# Redesigning an antibody Fv against a CHCC-type zinc finger protein

The target was a zinc finger CHCC-type domain-containing protein from Hyphomicrobiales.

Target sequence: MDNRINHFQNDKGYNIIKIGVKKFMCAGASPPMDHPHIFINMGDENEKRCPYCSTIYCFDSSLGQEETSPKGCLLLI

Starting Fv, numbered sequentially along its heavy (H:) and light (L:) chains: VH: EVQLVQSGAEVKKPGSSVKVSCKASGYNFKMMVLSWVRQAPGQGLEWMGVIIPIIDTTNYAQKFQGRVTITADESTSTAYMELSSLRSEDTAVYYCARSGNTGEFTLHYWGQGTLVTVSS VL: NFMLTQPHSVSESPGKTVTISCTRSSGSIRILYVQWYQQRPGSAPTTVIYEDNKRPSGVPDRFSGSIDSSSNSASLTISGLKTEDEADYYCQSVDIDDDEYVFGGGTKLTVL

Computed backbone of the complex, before any changes:
Amino acid sequence: MDNRINHFQNDKGYNIIKIGVKKFMCAGASPPMDHPHIFINMGDENEKRCPYCSTIYCFDSSLGQEETSPKGCLLLI
Amino acid sequence: EVQLVQSGAEVKKPGSSVKVSCKASGYNFKMMVLSWVRQAPGQGLEWMGVIIPIIDTTNYAQKFQGRVTITADESTSTAYMELSSLRSEDTAVYYCARSGNTGEFTLHYWGQGTLVTVSS
Amino acid sequence: NFMLTQPHSVSESPGKTVTISCTRSSGSIRILYVQWYQQRPGSAPTTVIYEDNKRPSGVPDRFSGSIDSSSNSASLTISGLKTEDEADYYCQSVDIDDDEYVFGGGTKLTVL
Repeated sequence: MDNRINHFQNDKGYNIIKIGVKKFMCAGASPPMDHPHIFINMGDENEKRCPYCSTIYCFDSSLGQEETSPKGCLLLI
Repeated sequence: EVQLVQSGAEVKKPGSSVKVSCKASGYNFKMMVLSWVRQAPGQGLEWMGVIIPIIDTTNYAQKFQGRVTITADESTSTAYMELSSLRSEDTAVYYCARSGNTGEFTLHYWGQGTLVTVSS
Repeated sequence: NFMLTQPHSVSESPGKTVTISCTRSSGSIRILYVQWYQQRPGSAPTTVIYEDNKRPSGVPDRFSGSIDSSSNSASLTISGLKTEDEADYYCQSVDIDDDEYVFGGGTKLTVL
């Protein structure tokens, strides 16, 4: 499997998405409701808000790198 | 329809500063990321920094940290790059470039370039 | 941080195929997308490939991009070479740890 940085999306409009990584891209929703994909690095923090779509991403170390909670927020490419 | 129009060529003395403008049109200025890239004569492309208007944040290449300031005026849809303490090695064409619609890290639309010549 | 290394020059005859490599010195070439820019003399760069292998509108399909994880490199391939393809070509990616855009050194393509 390649080591491409994960991209997440929020088609359902969740306020919070839990993810298993601290460095990632937010894509917003599927086109045409997407925004420019933006890199987010949580650094030492455990959450960050996307400046375009306001989705809050929270780091959860129990999740795998491709897992989300709620499920289904990984953008498959 | 997306256009980036830059200010005209400048001739500067060593030790002075230059401020290049980039007037954007054809899109919502706040929603897109804009970078500055330079190219010395006969040389390659060199990224200088980026402004992210939606979060009012800039990031600079380490090489230029402390000498470059990138700003924007959203009311005029204009970005600025100021480079201080100029040296002859700073002679280059300076480009502004906007990200593509799908990703912050692409440089999809380019200004026409601004030649800055630093000579004594 | 990392470097992107390109050959200084490549040449090939009209109608033939050329491949320009872009090798990442450390970390995986796949971590973030690679872009390719074409620059003709006296002109601003234009994008010919973005996100590894996608073409902007107006770029002919004889331009293609690819990634090779085993050699940790990206490649720009131009088939059916035309004299107007004579230009400098740059690859670009991003160092996510330092938040820096990284360009390759550039490749001069000569069409003989």

All structures and binding outcomes described here were computed rather than measured.

## Step 1: H:Asn101 to Ser, L:Leu32 to Phe, L:Tyr33 to Trp

Our calculations indicated that changing H:asparagine 101 to serine, L:leucine 32 to phenylalanine and L:tyrosine 33 to tryptophan disfavored complex formation. In CDR-L1, L:Leu32 had rested against target Ile5, and L:Tyr33 against target Arg4 and Ile77, while H:Asn101 had grazed target Pro36. Larger rings may have crowded the interface, but no reliable structure emerged to show it.

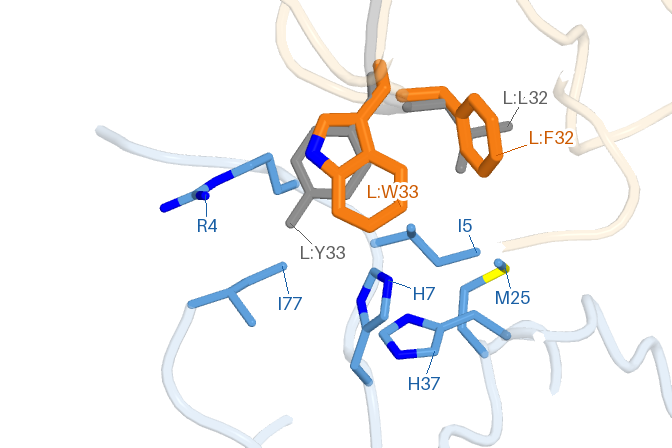
L:tyrosine 33 to tryptophan and L:leucine 32 to phenylalanine near target Arg4, Ile5 and Ile77, with old side chains gray, new ones orange and target residues blue. These views use one predicted model apiece and draw its polar contacts as dashes; the text goes by what most predictions agree on, which may be fewer bonds.

## Step 2: H:Thr102 to Ser, L:Asp52 to Gly

With H:threonine 102 changed to serine and L:aspartate 52 to glycine, the target was predicted to be held more weakly. H:Thr102 had hydrogen-bonded through its backbone to target His37, and L:Asp52 in CDR-L2 had formed a salt bridge with target Arg4. The new binding geometry was uncertain, but losing that charge was a plausible cost.

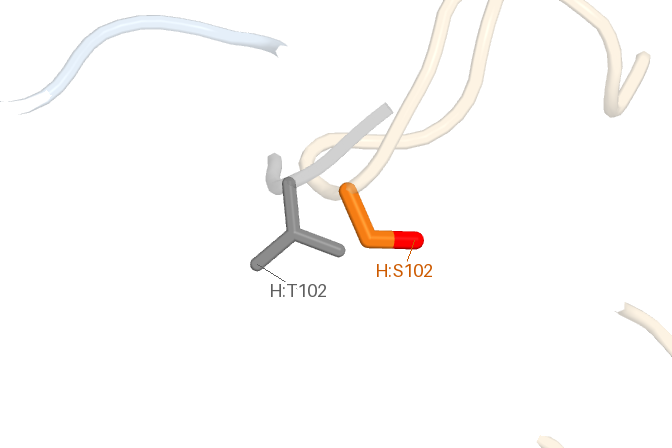
H:threonine 102 to serine, with no target residue close enough to draw.

## Step 3: L:Tyr33 to Phe, L:Asp99 to Glu

Placed in the running best, L:tyrosine 33 to phenylalanine and L:aspartate 99 to glutamate shifted predicted binding favorably. L:Phe33 kept the packing against target Arg4 and Ile77 without a hydroxyl, and the longer L:Glu99 in CDR-L3 settled against target Phe39.

CDR-H3 also changed partners, giving up hydrogen bonds to the target backbone at His37 and Phe39 as H:Glu104 engaged target His7 and Met25. Either replacement could have been responsible, and both were carried forward.

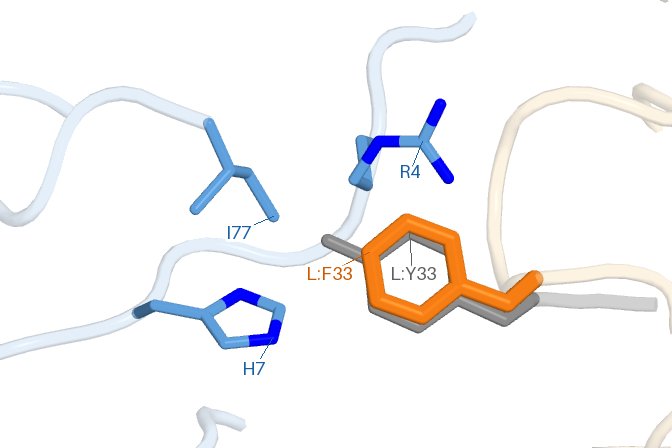
L:tyrosine 33 to phenylalanine beside target Arg4, His7 and Ile77.

## Step 4: H:Ile54 to Leu, L:Gly27 to Ala

Changing H:isoleucine 54 to leucine and L:glycine 27 to alanine had a neutral influence on modelled binding. In CDR-H2, leucine kept contact with target Tyr52 but lost Pro51, while neither residue at L:27 steadily touched the target. Packing gained between H:Phe105 and target Phe39 may have offset losses here and at H:Glu104. Neither replacement was kept.

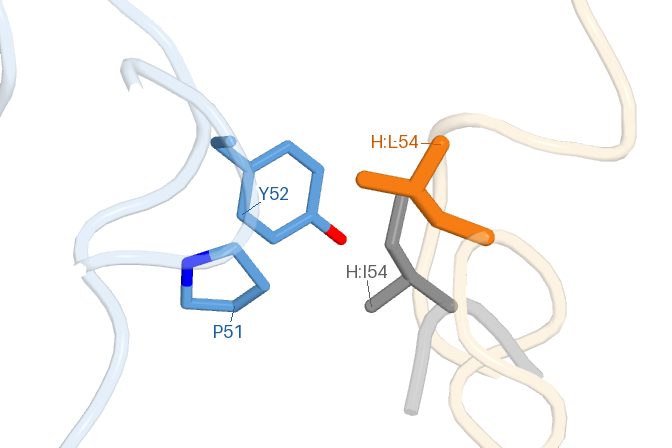
H:isoleucine 54 to leucine beside target Pro51 and Tyr52.

## Step 5: L:Ile31 to Phe, L:Phe33 to Leu

The calculations indicated that L:isoleucine 31 to phenylalanine with L:phenylalanine 33 to leucine disfavored the complex. L:Ile31 had packed against target Ile5 and paired with its backbone, while L:Phe33 had covered target Arg4 and Ile77. A flat ring may suit arginine better than leucine does, although this variant could not be placed reliably.

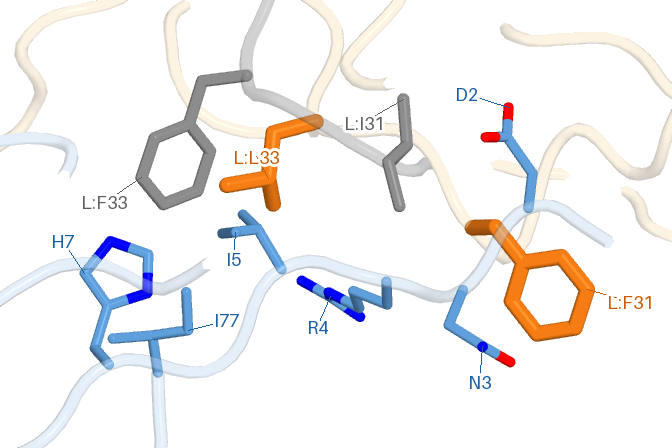
L:isoleucine 31 to phenylalanine and L:phenylalanine 33 to leucine near target Arg4, Ile5 and Ile77.

## Step 6: H:Met31 to Arg, H:Glu104 to Asp

Once H:methionine 31 became arginine and H:glutamate 104 became aspartate, the target was predicted to be held far more tightly. H:Arg31 in CDR-H1 still leaned on target Tyr52, though without the earlier backbone hydrogen bond. The shorter H:Asp104 preserved hydrogen bonds to target His7 and His37 and packing against Met25.

Nearby, H:Asn101 gained a hydrogen bond to target Asp34 and packing against Asp34 and His35. The shorter acid may have let CDR-H3 sit better, but its effect was not isolated. Both replacements joined the running best.

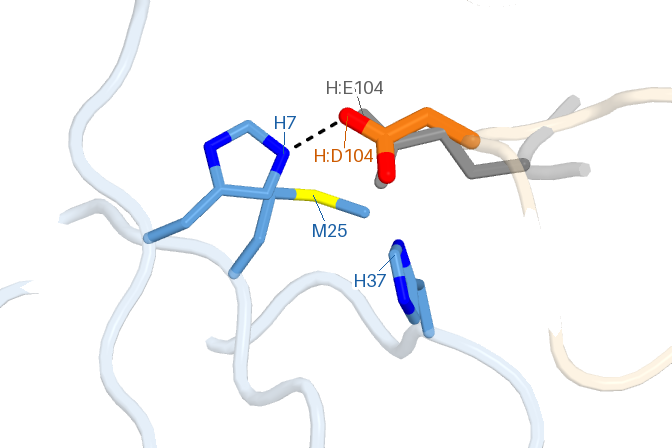
H:glutamate 104 to aspartate among target His7, Met25 and His37.

## Step 7: H:Asp104 to Asn, L:Ser28 to Arg

In the running best, H:aspartate 104 to asparagine and L:serine 28 to arginine shifted predicted binding sharply for the worse. Asparagine lost the hydrogen bonds to both target histidines, and H:Asn101 let go of target Asp34 and His35. A new bond from L:Arg28 to the backbone of target Asn3 did not compensate. Since asparagine resembles aspartate in size, the carboxylate itself probably mattered.

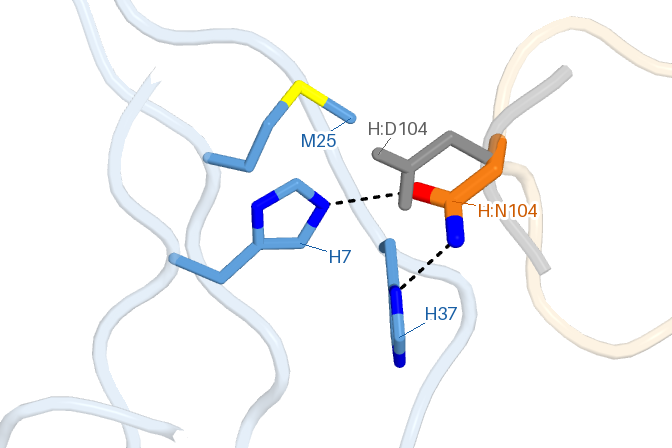
H:aspartate 104 to asparagine near target His7, Met25 and His37.

## Step 8: H:Asp104 to Gln, L:Arg30 to Glu, L:Ile31 to Trp

Within the binding loops, H:aspartate 104 to glutamine, L:arginine 30 to glutamate and L:isoleucine 31 to tryptophan disfavored modelled binding. Glutamine left target His7 and Met25 for the stretch from His37 to Phe39, and H:Asn101 again lost target Asp34 and His35. L:Glu30 dropped the contact with target Asp2, perhaps through charge repulsion. Extra packing by L:Trp31 along target Asn3 to Ile5 was not enough.

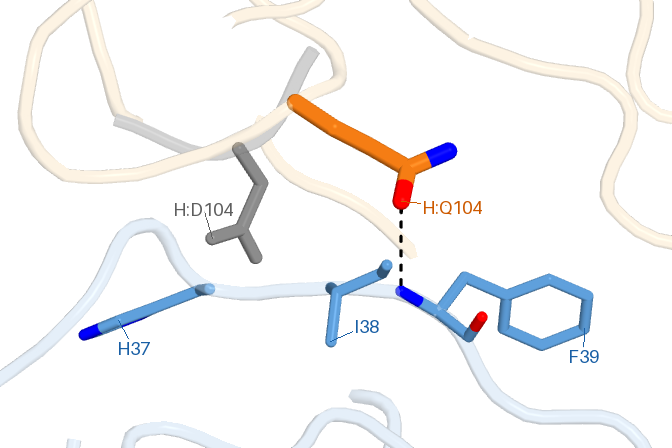
H:aspartate 104 to glutamine near target His37, Ile38 and Phe39, with the old binder laid onto the new pose.

## Step 9: H:Tyr27 to Phe, H:Ile54 to Met

Our calculations indicated that H:tyrosine 27 to phenylalanine and H:isoleucine 54 to methionine strongly disfavored complex formation. H:Phe27 lost a glancing contact with target Pro36, and H:Met54 kept target Tyr52 but lost Pro51. Step 4 had also lost Pro51 with no net penalty, so the contacts did not explain so large a drop.

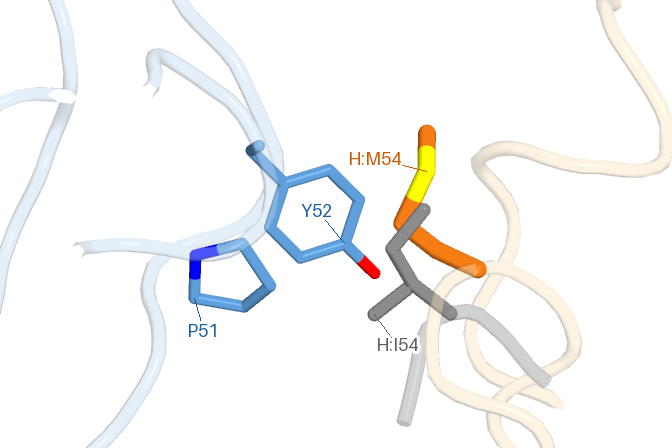
H:isoleucine 54 to methionine beside target Pro51 and Tyr52.

## Step 10: H:Asn101 to Val, L:Ile31 to His

With H:asparagine 101 changed to valine and L:isoleucine 31 to histidine, the target was expected to be held about equally tightly. Valine gave up hydrogen bonds but lay against target Asp34, His35 and Pro36, possibly an even trade. L:His31 retained the bond to target Ile5, which used only backbone atoms. The running best stayed unchanged.

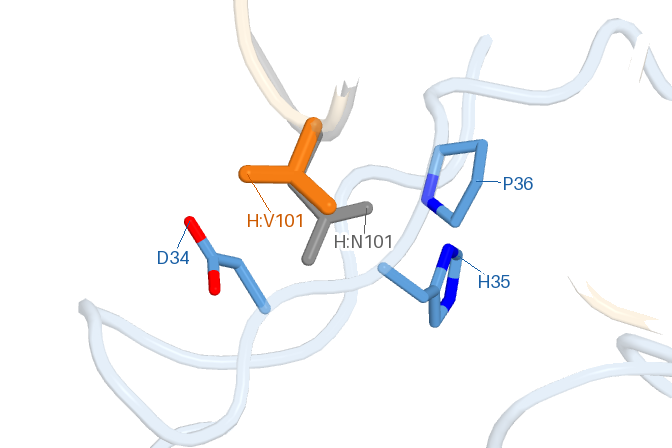
H:asparagine 101 to valine beside target Asp34, His35 and Pro36.

## Step 11: H:Ser99 to Phe, H:Asp104 to Gly

Introduced into the running best, H:serine 99 to phenylalanine and H:aspartate 104 to glycine shifted computed binding unfavorably. H:Ser99 had brushed target Pro36, whereas the ring found no lasting partner. Glycine removed the side chain that had linked target His7, Met25 and His37, probably the greater loss.

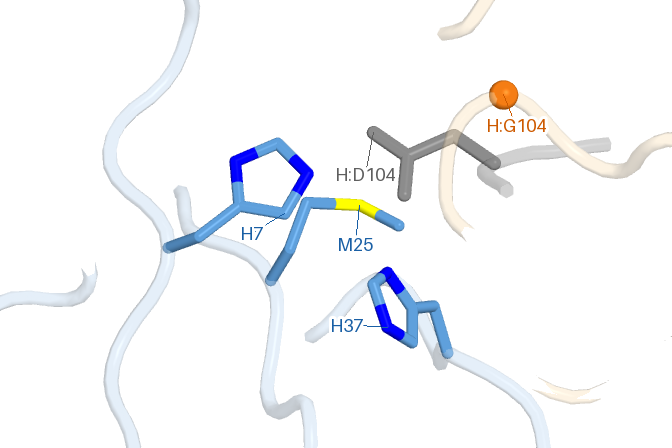
H:aspartate 104 to glycine near target His7, Met25 and His37.

## Step 12: H:Gly100 to Pro, L:Ile31 to Gln, L:Glu99 to Val

Together, H:glycine 100 to proline, L:isoleucine 31 to glutamine and L:glutamate 99 to valine disfavored predicted binding. L:Gln31 kept the backbone bond to target Ile5, while L:Val99 lost a faint contact with target Phe39. Proline, like glycine, only skimmed target Pro36, but its rigidity may explain why neighboring H:Asn101 lost target Asp34 and His35.

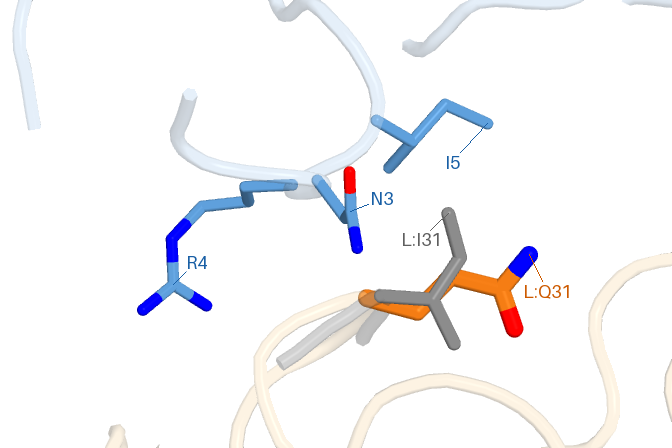
L:isoleucine 31 to glutamine beside target Asn3, Arg4 and Ile5.

## Step 13: H:Val33 to Leu, L:Phe33 to Tyr

By our calculations, H:valine 33 to leucine and L:phenylalanine 33 to tyrosine strongly disfavored the complex. Both residues at H:33 merely grazed target Pro36 and Tyr52. L:Tyr33 kept target Arg4 but lost Ile77, and H:Asn101 lost its hydrogen bond to target Asp34. Either leucine's bulk or tyrosine's hydroxyl could have disturbed the fit.

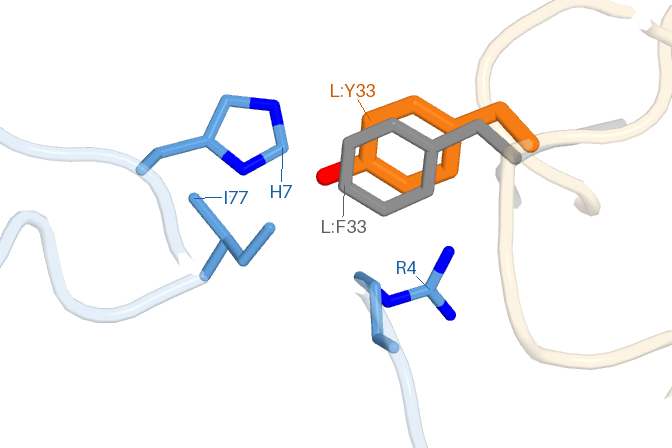
L:phenylalanine 33 to tyrosine near target Arg4, His7 and Ile77.

## Step 14: L:Glu51 to Asn, L:Ile96 to Leu, L:Glu99 to Trp

Changing L:glutamate 51 to asparagine, L:isoleucine 96 to leucine and L:glutamate 99 to tryptophan gave a far weaker predicted hold on the target. L:Ile96 had pressed against target Phe39, while L:Glu51 and L:Glu99 had lightly touched target His37 and Phe39, respectively. Crowding around Phe39 was possible, but there was no dependable structure to check.

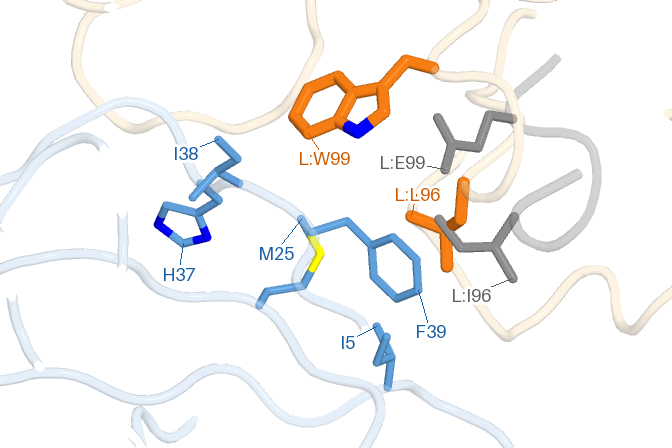
L:glutamate 99 to tryptophan and L:isoleucine 96 to leucine near target Ile5, Met25 and Phe39.

## Step 15: H:Arg31 to Met, L:Phe33 to Tyr

Placed in the running best, H:arginine 31 to methionine and L:phenylalanine 33 to tyrosine made modelled binding much worse. Both restored residues kept their packing, H:Met31 against target Tyr52 and L:Tyr33 against target Arg4 and Ile77. However, H:Asn101 lost hydrogen bonds to target Asp34 and His37. The resemblance to step 13 suggested an indirect cost of the hydroxyl, though neither step tested it alone.

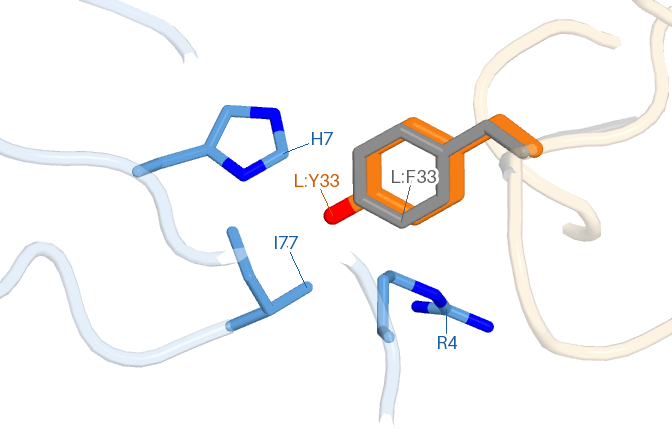
L:phenylalanine 33 to tyrosine beside target Arg4, His7 and Ile77.

## Step 16: H:Met32 to Ser, H:Leu34 to Ile, L:Leu32 to Ile

Within CDR-H1 and CDR-L1, H:methionine 32 to serine, H:leucine 34 to isoleucine and L:leucine 32 to isoleucine favored predicted binding. L:Ile32 nestled against target Ile5, which leucine had only brushed, and L:Glu99 regained packing against target Phe39. Branching closer to the backbone may have improved the fit at L:32. The heavy-chain positions had no steady target contact before or after, but could have acted indirectly. All three replacements were kept.

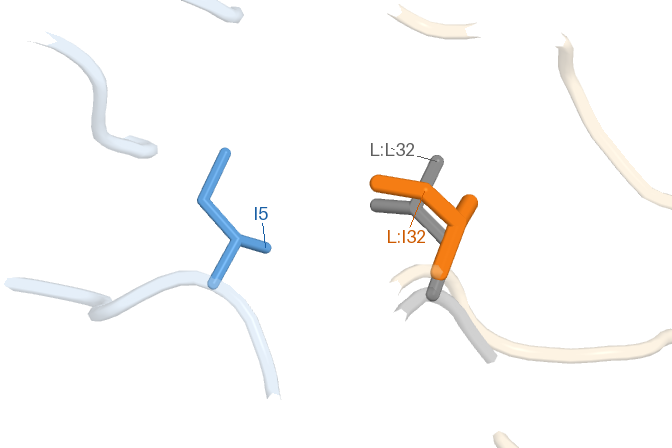
L:leucine 32 to isoleucine beside target Ile5.

## The final design

The best design combined the replacements from steps 3, 6 and 16. Its interface was modelled with confidence, and it was predicted to bind far better than the starting Fv.

Final sequence: VH: EVQLVQSGAEVKKPGSSVKVSCKASGYNFKRSVISWVRQAPGQGLEWMGVIIPIIDTTNYAQKFQGRVTITADESTSTAYMELSSLRSEDTAVYYCARSGNTGDFTLHYWGQGTLVTVSS VL: NFMLTQPHSVSESPGKTVTISCTRSSGSIRIIFVQWYQQRPGSAPTTVIYEDNKRPSGVPDRFSGSIDSSSNSASLTISGLKTEDEADYYCQSVDIDDEEYVFGGGTKLTVL

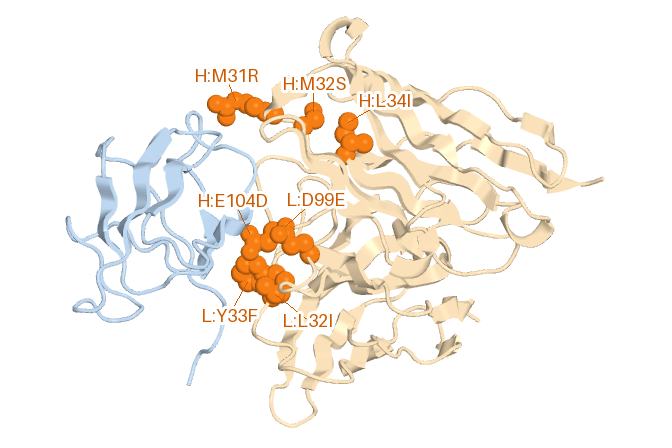
The final complex, with the target pale blue, the binder pale orange and side chains that differ from the start as orange spheres.

## What this target wants from a binder

Because replacements always came in groups, preferences at single positions remain inferences. In CDR-H3, the predictions favored a short acid at H:104 between target His7 and His37, and a compact residue at H:101, asparagine or valine, against target Asp34 and His35. In CDR-L1, they favored phenylalanine at L:33 against target Arg4 and Ile77, and isoleucine at L:32 against target Ile5. The backbone bond from L:31 survived several side chains.

Around these, the favored design covered target Phe39 with H:Phe105, L:Ile96 and L:Glu99, and the target's Pro51 and Tyr52 patch with H:Ile54, H:Ile55 and H:Arg31. Salt bridges joined L:Arg30, L:Asp52 and L:Asp97 to target Asp2, Arg4 and Lys23, respectively.

The predictions argued against designs with an uncharged residue at H:104, proline at H:100, methionine at H:54, tyrosine or leucine at L:33, broken charge pairs, or bulky new rings in the light-chain loops.